# Editing an antibody against Stage V sporulation protein G

The starting design is an antibody Fv modelled against Stage V sporulation protein G from Bacillota. Its heavy-chain loops lie across the target's strands, loops and a helix, which the light chain also touches. Every structure and binding outcome here comes from computation, and none from experiment.

Target: MQISEVRLKKRDGDDKFLASGSITFEGMFVVSGIKVMRAKSGDLFVAYPSWKNSDGEYKDVCFPMTKALREDINMQVLSKYEEL

Starting design: VH: QVQLVQSGAEVKKPGSSVKVSCKASGYTFIDRAISWVRQAPGQGLEWMGRIQPYDDDTNYAQKFQGRVTITADKSTSTAYMELSSLRSEDTAVYYCARRFLLSPGVRGLDYWGQGTTVTVSS VL: QSVLTQPPSASGTPGQRVTISCSGSSSKFGRYAINWYQQLPGTAPKLLIYDDSHRFRGVPDRFSGSKSGTSASLAISGLQSEDEADYYCAAFDESLDVTVFGGGIKLTVL

The two are predicted to dock like this:
């Protein structure tokens, strides 16, 4: 499963929510609502689109099911973020 | 492009201190931890410690605890490593390297400085 | 003793496939994700492989990594003279927040 495009827009004024955008897979499927976030460790990571369920908990609406895809997404999204 | 540029070579006497600089460019300095790694002549890589410039949090390898101080200057995007009470065994090339989070529990060093040779001689 | 152990050297001929090893005897080795770094003579290390088997961006696919039991391997297919370098396995110990390196292995291309 190949990432064909990453689009990101920087956010101003928040030191923990740094960017948002989308990932396109194989030129065929777009996941919007991707975020670049800062963890408590200080490291940056990719957060996936989520919604608040009836219990008040946030649940991801989509996410990589394999470690390999998650790491590829992290690599490419964070690389794109650095280019901004 | 991401770049880490280190200060020049140093010759030091035993018992003195050395402070090596690492100027980062091509990315937002507070977004990544900076690690320091040394390599004695003919030897392997030895991790010394790291700093998170975002909040100045540091962690040092046990071997260097008490002799090493790692700092960051956010205004100049520069990390520093100071090693005190130098001995001939501290003769090495000192590298800075940028930490990258690859997944939970996986961090790598994706960009490295060119290295700074420190020679400790009597 | 190092948590990660590598033989001191290896050799191969151009076009050959070579395998470079990294091992550990501690319970921590099984939990480590193994990274691989290449250090060409007189230069800083470069990241090749992360998390046992994933190539870093720009790394040719003739480099591959694997991990099994208490051993990890870096394989180089189609060996080229520019592959002559020192190779280090490494891991991040999340509980201690430290990076550990293997002793390194010098690969000579004959």

Numbering is sequential along each chain, rather than by an antibody scheme. Charge pairs run through the interface: heavy-chain Asp31 meets target Arg38, heavy-chain Arg99 and Arg107 meet target Asp43, and heavy-chain Arg32 and Arg98 meet target Glu82. Heavy-chain Leu102 and light-chain Tyr50 and Phe56 gather around the target's nonpolar Met75.

Each step is compared with the baseline, the best design so far, and its edits carry forward only if they improve on it.

## Step 1: heavy-chain Y27N

Heavy-chain Tyr27, in CDR-H1, rests against target Glu82. Is predicted binding enhanced by Y27N?

Result: No, it is diminished. The variant has no reliable pose, so its contacts are unknown. The aromatic ring may provide packing or loop support that asparagine cannot.

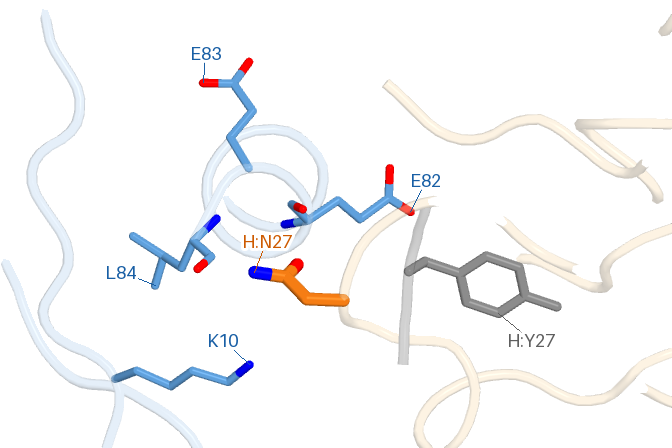
Heavy-chain Y27N near target Lys10 and Glu82, with the old side chain gray, the new one orange and target residues blue. Here and below, any dashes link polar atoms that lie close in one sampled model; the text goes by what most predictions agree on, which may be fewer bonds.

## Step 2: heavy-chain Y54R and R98K

Heavy-chain Tyr54 (CDR-H2) hydrogen-bonds to target Asp15 and lies against Arg38, while heavy-chain Arg98 (CDR-H3) pairs with target Glu82. How would you rate Y54R with R98K for predicted binding?

Result: Very harmful, most likely. No dependable pose emerges. Arginine could repel target Arg38, and lysine could fall short of Glu82, but the effects cannot be separated.

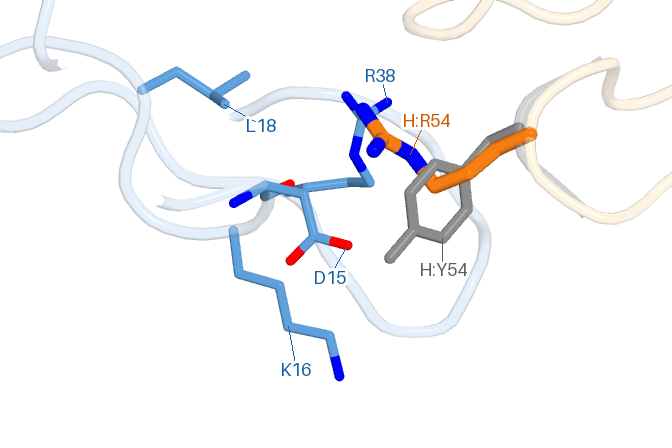
Heavy-chain Y54R, overlaid on the baseline pose, near target Asp15, Lys16 and Arg38.

## Step 3: heavy-chain Y27G

Y27G removes the heavy-chain side chain that leans on target Glu82. Would you expect it to loosen the antibody's hold?

Result: Yes, the predicted hold loosens greatly, and the placement is uncertain. Glycine costs more than asparagine, perhaps because it also makes CDR-H1 more flexible.

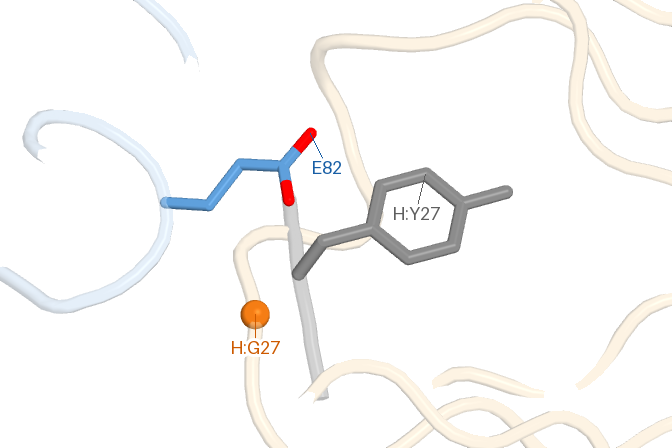
Heavy-chain Y27G beside target Glu82.

## Step 4: heavy-chain R99G

Heavy-chain Arg99, in CDR-H3, forms a salt bridge with target Asp43. Is any binding benefit predicted from R99G?

Result: None; it is a severe liability in the model, which settles on no clear pose. Glycine cannot pair with the carboxylate and may also slacken the loop.

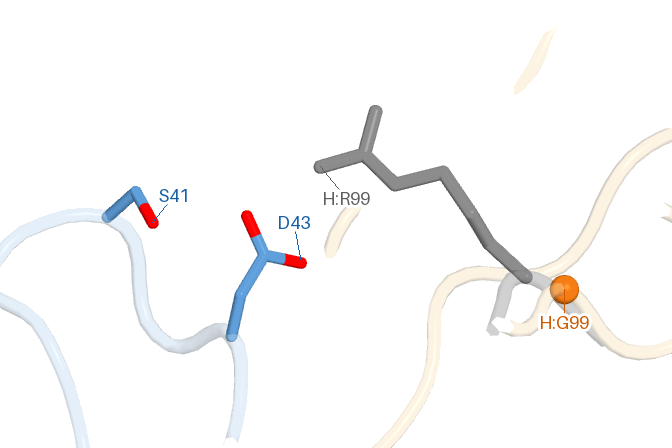
Heavy-chain R99G near target Ser41 and Asp43.

## Step 5: heavy-chain F100E

Heavy-chain Phe100, in CDR-H3, has no lasting contact with the target. What consequence does F100E have for predicted binding?

Result: Predicted binding becomes much weaker, with no trustworthy pose. Lost contacts do not explain this. The ring may support the loop, or a charge may be unwelcome near target Met75 and Leu78.

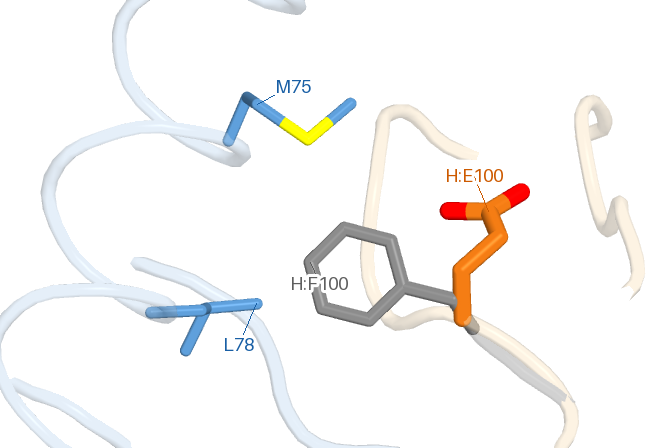
Heavy-chain F100E, overlaid on the baseline pose, near target Met75 and Leu78.

## Step 6: heavy-chain Q52K and S103N

Heavy-chain Gln52 (CDR-H2) hydrogen-bonds to the backbone of target Ser41, and heavy-chain Ser103 (CDR-H3) to target Glu71. Is modelled binding enhanced by Q52K with S103N?

Result: No, it is sharply diminished, and the pose is unresolved. Both replacements are longer, so either might upset a closely spaced hydrogen bond.

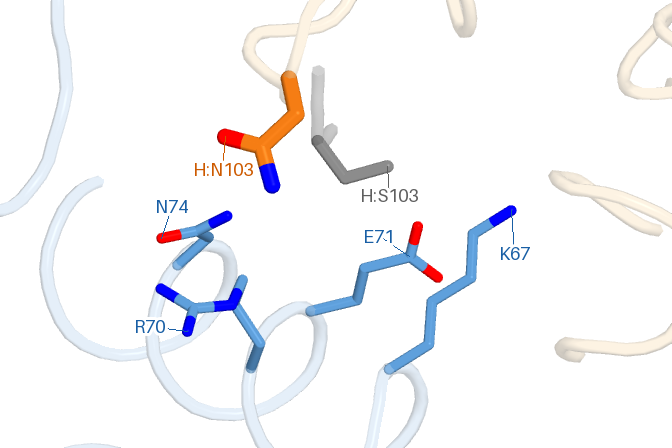
Heavy-chain S103N near target Glu71 and Asn74.

## Step 7: heavy-chain Y54E and R98N

Heavy-chain Tyr54 touches target Asp15 and Arg38, and heavy-chain Arg98 bridges to target Glu82. How would you rate Y54E with R98N?

Result: Most likely very harmful to predicted binding, with no convincing placement. Glutamate may repel target Asp15, and asparagine has no charge to offer Glu82; either could be responsible.

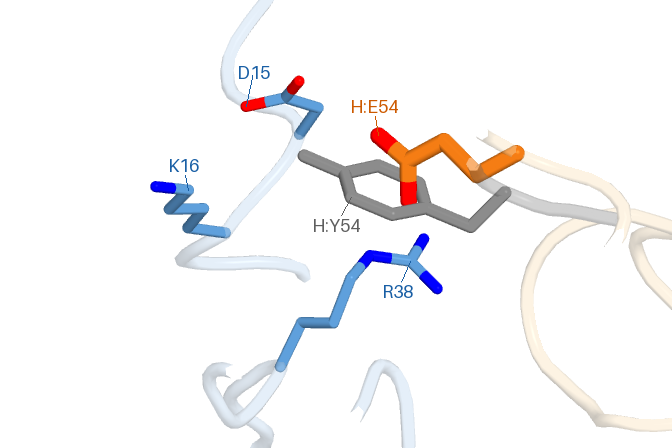
Heavy-chain Y54E, overlaid on the baseline pose, near target Asp15, Lys16 and Arg38.

## Step 8: heavy-chain L101H and R107H

In CDR-H3, heavy-chain Leu101 rests on target Asp43, and heavy-chain Arg107 forms a salt bridge with it. Would you expect L101H with R107H to loosen the hold?

Result: No, the predicted hold tightens greatly, and both edits enter the baseline. Heavy-chain His101 stays against target Asp43, while heavy-chain His107 has no regular partner. Heavy-chain Gln52 and Tyr54 gain hydrogen bonds to target Asp43 and Lys16 respectively, though heavy-chain Asp31 loses one to target Tyr81. Histidine may suit the carboxylate better than leucine, or removing an arginine may ease crowding of positive charge. Neither edit can be credited alone.

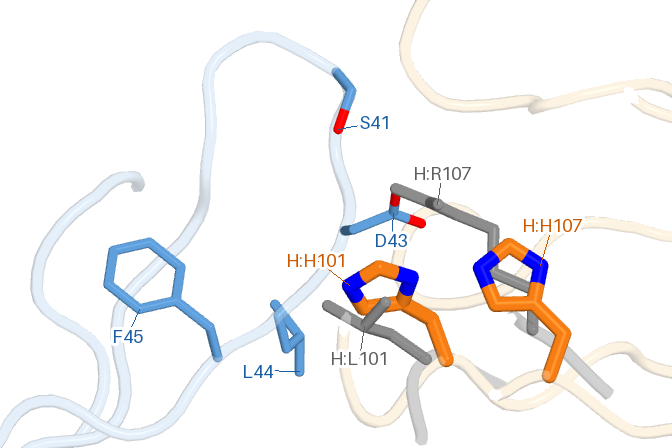
Heavy-chain L101H and R107H near target Asp43 and Leu44.

## Step 9: heavy-chain R32W and L102Y

Heavy-chain Arg32 (CDR-H1) pairs with target Glu82. Heavy-chain Leu102 (CDR-H3) nestles against target Glu71, Asn74 and Met75, its backbone bonding to Asn74. Is there any predicted benefit from R32W with L102Y?

Result: None; the pair is a major liability in the model, leaving no reliable pose. Tryptophan gives up a charge pair, and tyrosine may be too bulky against the helix.

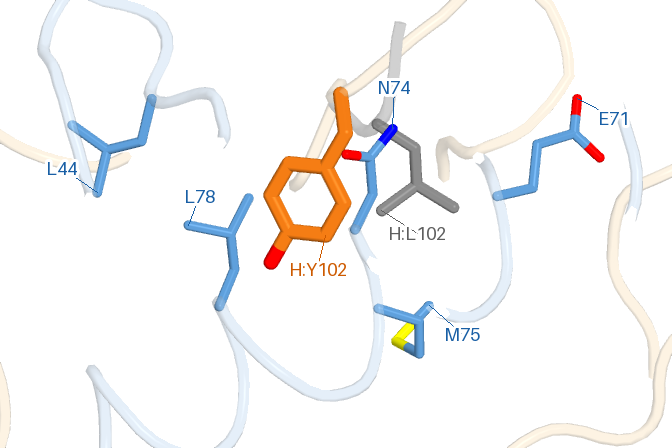
Heavy-chain L102Y near target Glu71, Asn74 and Met75.

## Step 10: heavy-chain G108F

Heavy-chain Gly108, in CDR-H3, makes no consistent target contact. What consequence does G108F have for modelled binding?

Result: Modelled binding becomes stronger, and G108F joins the baseline. The new ring meets target Met75, and heavy-chain Phe100 now reaches target Leu78. Covering this nonpolar patch apparently outweighs losing the two hydrogen bonds gained in step 8.

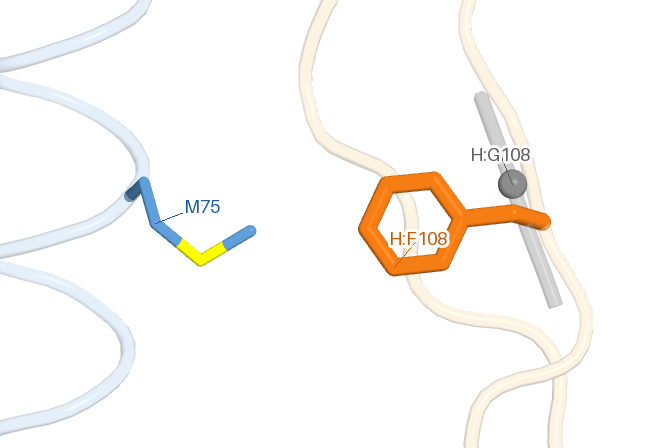
Heavy-chain G108F beside target Met75.

## Step 11: heavy-chain I30D and R32K

Heavy-chain Ile30 (CDR-H1) lies against target Arg38 and bonds to it through the backbone; heavy-chain Arg32 pairs with target Glu82. Is predicted binding enhanced by I30D with R32K?

Result: No, it is diminished. Aspartate keeps the backbone bond but loses the packing and forms no salt bridge, while lysine only grazes target Glu82. Complementary charge seems insufficient without suitable reach and geometry.

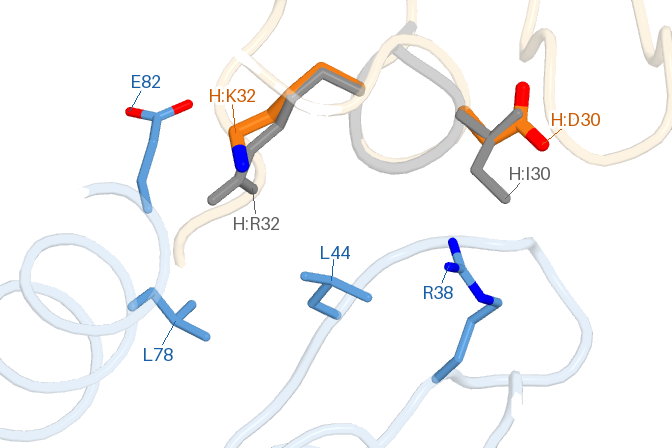
Heavy-chain I30D and R32K near target Arg38 and Glu82.

## Step 12: heavy-chain Y27E and H101V

Heavy-chain Tyr27 now only brushes target Glu82, and heavy-chain His101 rests on target Asp43. How would you rate Y27E with H101V?

Result: Most likely harmful to predicted binding. Glutamate gains a salt bridge to target Lys10 and valine still touches Asp43, but heavy-chain Asp110 now sits near target Glu82. That repulsion, or the loss of either ring, may outweigh the new bridge.

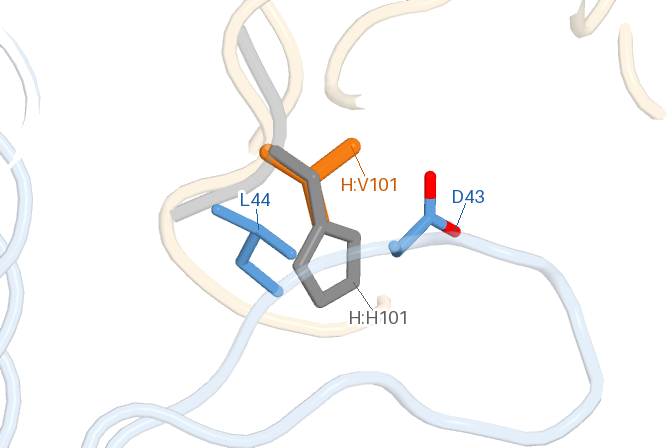
Heavy-chain H101V near target Asp43 and Leu44.

## Step 13: heavy-chain H101W and S103A

Heavy-chain His101 contacts target Asp43, and heavy-chain Ser103 hydrogen-bonds to target Glu71. Would you expect H101W with S103A to loosen the hold?

Result: Yes, the computed hold loosens. Tryptophan keeps the contact, but alanine merely skims target Glu71 and Asn74. The missing hydroxyl is a plausible cause, although tryptophan's bulk may contribute.

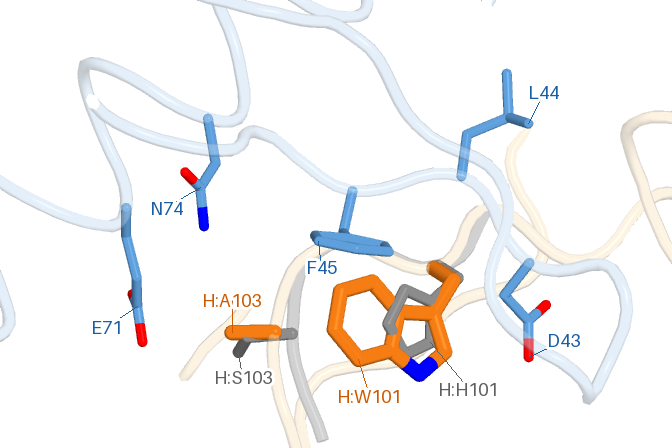
Heavy-chain H101W and S103A near target Asp43, Glu71 and Asn74.

## Step 14: heavy-chain H107Y

Heavy-chain His107 has no settled partner on the target. Is any binding benefit predicted from H107Y?

Result: Essentially no predicted benefit or harm, so the baseline stands. Tyrosine touches and hydrogen-bonds to target Asp43, and heavy-chain His101 bonds to the backbone of target Leu44. These added contacts leave the flat outcome unexplained.

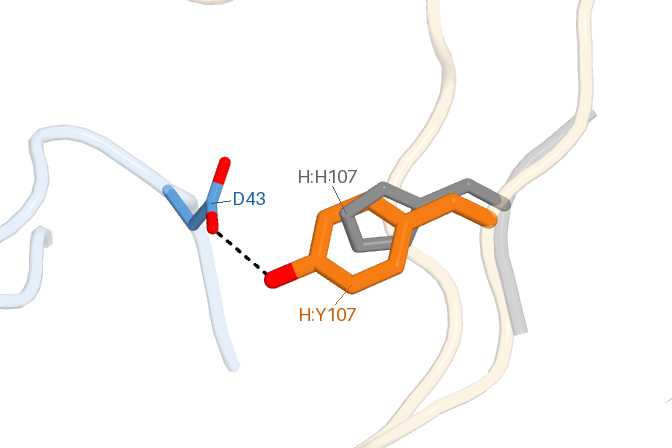
Heavy-chain H107Y beside target Asp43.

## Step 15: heavy-chain H101Y

Heavy-chain His101 sits against target Asp43. What consequence does H101Y have for predicted binding?

Result: Practically none, and histidine stays. Tyrosine makes the same contact, and heavy-chain Gln52 gains a hydrogen bond to target Asp43. Either polar ring seems to fit.

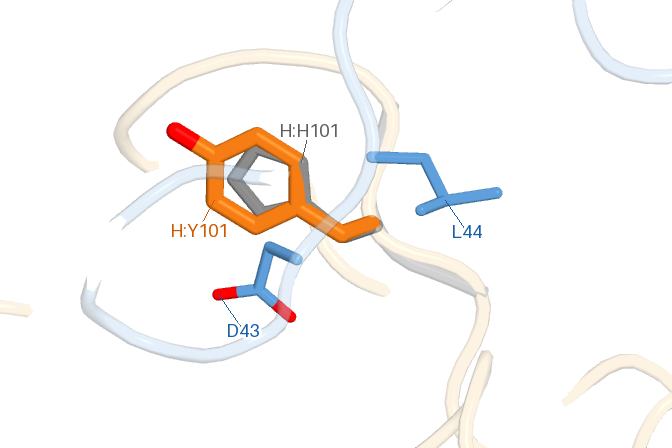
Heavy-chain H101Y near target Asp43 and Leu44.

## Step 16: heavy-chain G26A and D31E

In CDR-H1, heavy-chain Gly26 has no persistent target contact, while Asp31 pairs with target Arg38 and touches Leu44. Is computed binding enhanced by G26A with D31E?

Result: No, it is diminished. Alanine remains unengaged. Glutamate keeps both contacts and bonds to target Tyr81, but heavy-chain Ile30 loses its packing and backbone bond to target Arg38. Either edit may shift the loop, at a cost that new hydrogen bonds from CDR-H2 do not repay.

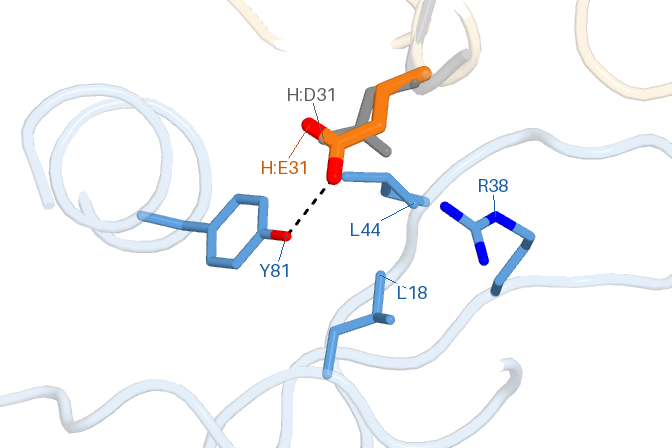
Heavy-chain D31E near target Arg38, Leu44 and Tyr81.

## Step 17: heavy-chain D31G

D31G removes the heavy-chain side chain that meets target Arg38 and Leu44. How would you rate it?

Result: Most likely very harmful to predicted binding. Glycine hardly reaches either residue, and heavy-chain Ile30 stops packing against target Arg38. Although heavy-chain Gln52 gains hydrogen bonds, the lost salt bridge appears to be an anchor.

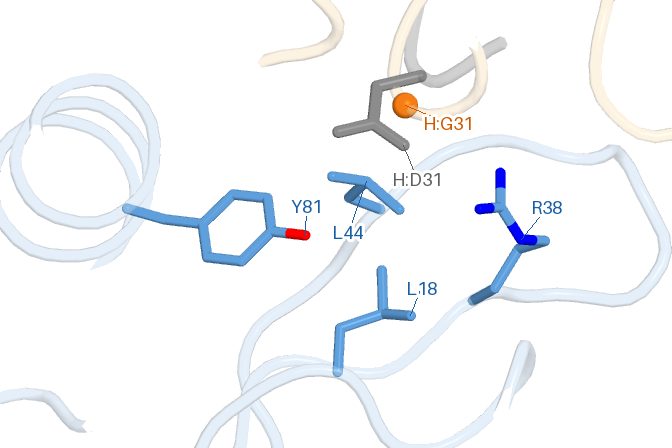
Heavy-chain D31G near target Arg38, Leu44 and Tyr81.

## Step 18: heavy-chain H107Y and light-chain H54F

Neither heavy-chain His107 nor light-chain His54 (CDR-L2) consistently touches the target in the baseline. Would you expect H107Y with H54F to loosen the hold?

Result: No, the predicted hold tightens, and both edits are kept. Tyrosine repeats its contacts from step 14, phenylalanine lies along target Lys67, Ala68 and Glu71, and heavy-chain Ser103 gains a bond to target Asn74. Since H107Y alone is neutral, the gain probably comes from H54F covering the helix, possibly with help from the tyrosine.

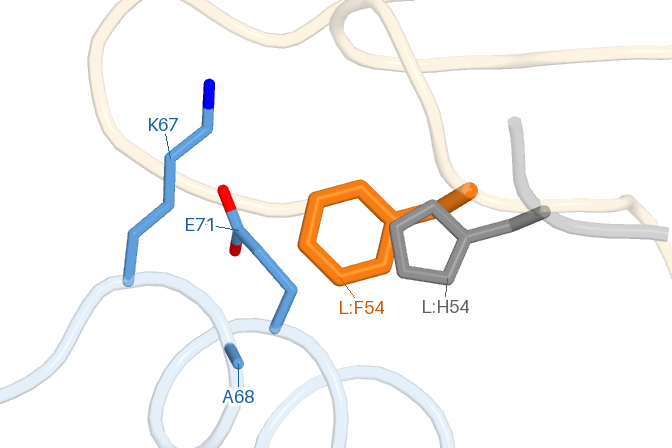
Light-chain H54F near target Lys67, Ala68 and Glu71.

## The resulting design

The step 18 variant is the best of the series, with a confidently modelled interface and far better predicted binding than the start. It carries heavy-chain L101H, R107Y (by way of histidine) and G108F, plus light-chain H54F.

Final design: VH: QVQLVQSGAEVKKPGSSVKVSCKASGYTFIDRAISWVRQAPGQGLEWMGRIQPYDDDTNYAQKFQGRVTITADKSTSTAYMELSSLRSEDTAVYYCARRFHLSPGVYFLDYWGQGTTVTVSS VL: QSVLTQPPSASGTPGQRVTISCSGSSSKFGRYAINWYQQLPGTAPKLLIYDDSFRFRGVPDRFSGSKSGTSASLAISGLQSEDEADYYCAAFDESLDVTVFGGGIKLTVL

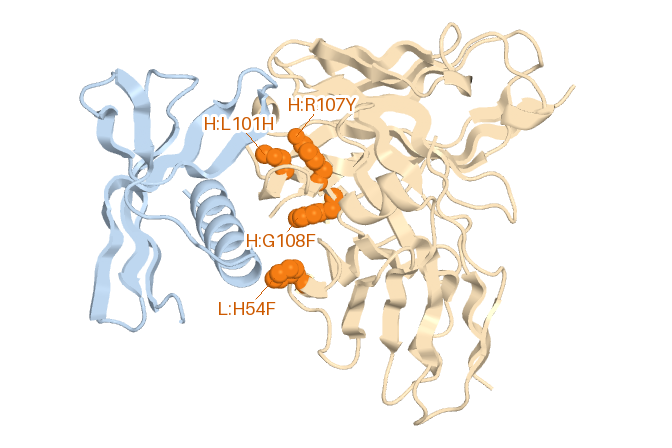
The whole final complex, with the target pale blue, the antibody pale orange and side chains that differ from the start as orange spheres.

## What this target wants from a binder

The predictions favor keeping the charge pairs: heavy-chain Asp31 with target Arg38, heavy-chain Arg99 with target Asp43 and, judging only from paired edits, heavy-chain Arg32 and Arg98 with target Glu82.

Along the target helix, they favor nonpolar cover: heavy-chain Phe100, Leu102 and Phe108 around target Met75 and Leu78, and light-chain Phe54 by target Ala68. Beside target Asp43, they favor histidine or tyrosine at heavy-chain positions 101 and 107. They also support keeping heavy-chain Tyr27 and, less directly, Ile30 for packing and Gln52, Tyr54 and Ser103 for hydrogen bonds.

They disfavor glycine in place of contacting side chains and an acid at heavy-chain position 100. Even variants containing charge-preserving swaps, arginine to lysine or aspartate to glutamate, fare worse, and an extra hydrogen bond or salt bridge does not by itself ensure better predicted binding.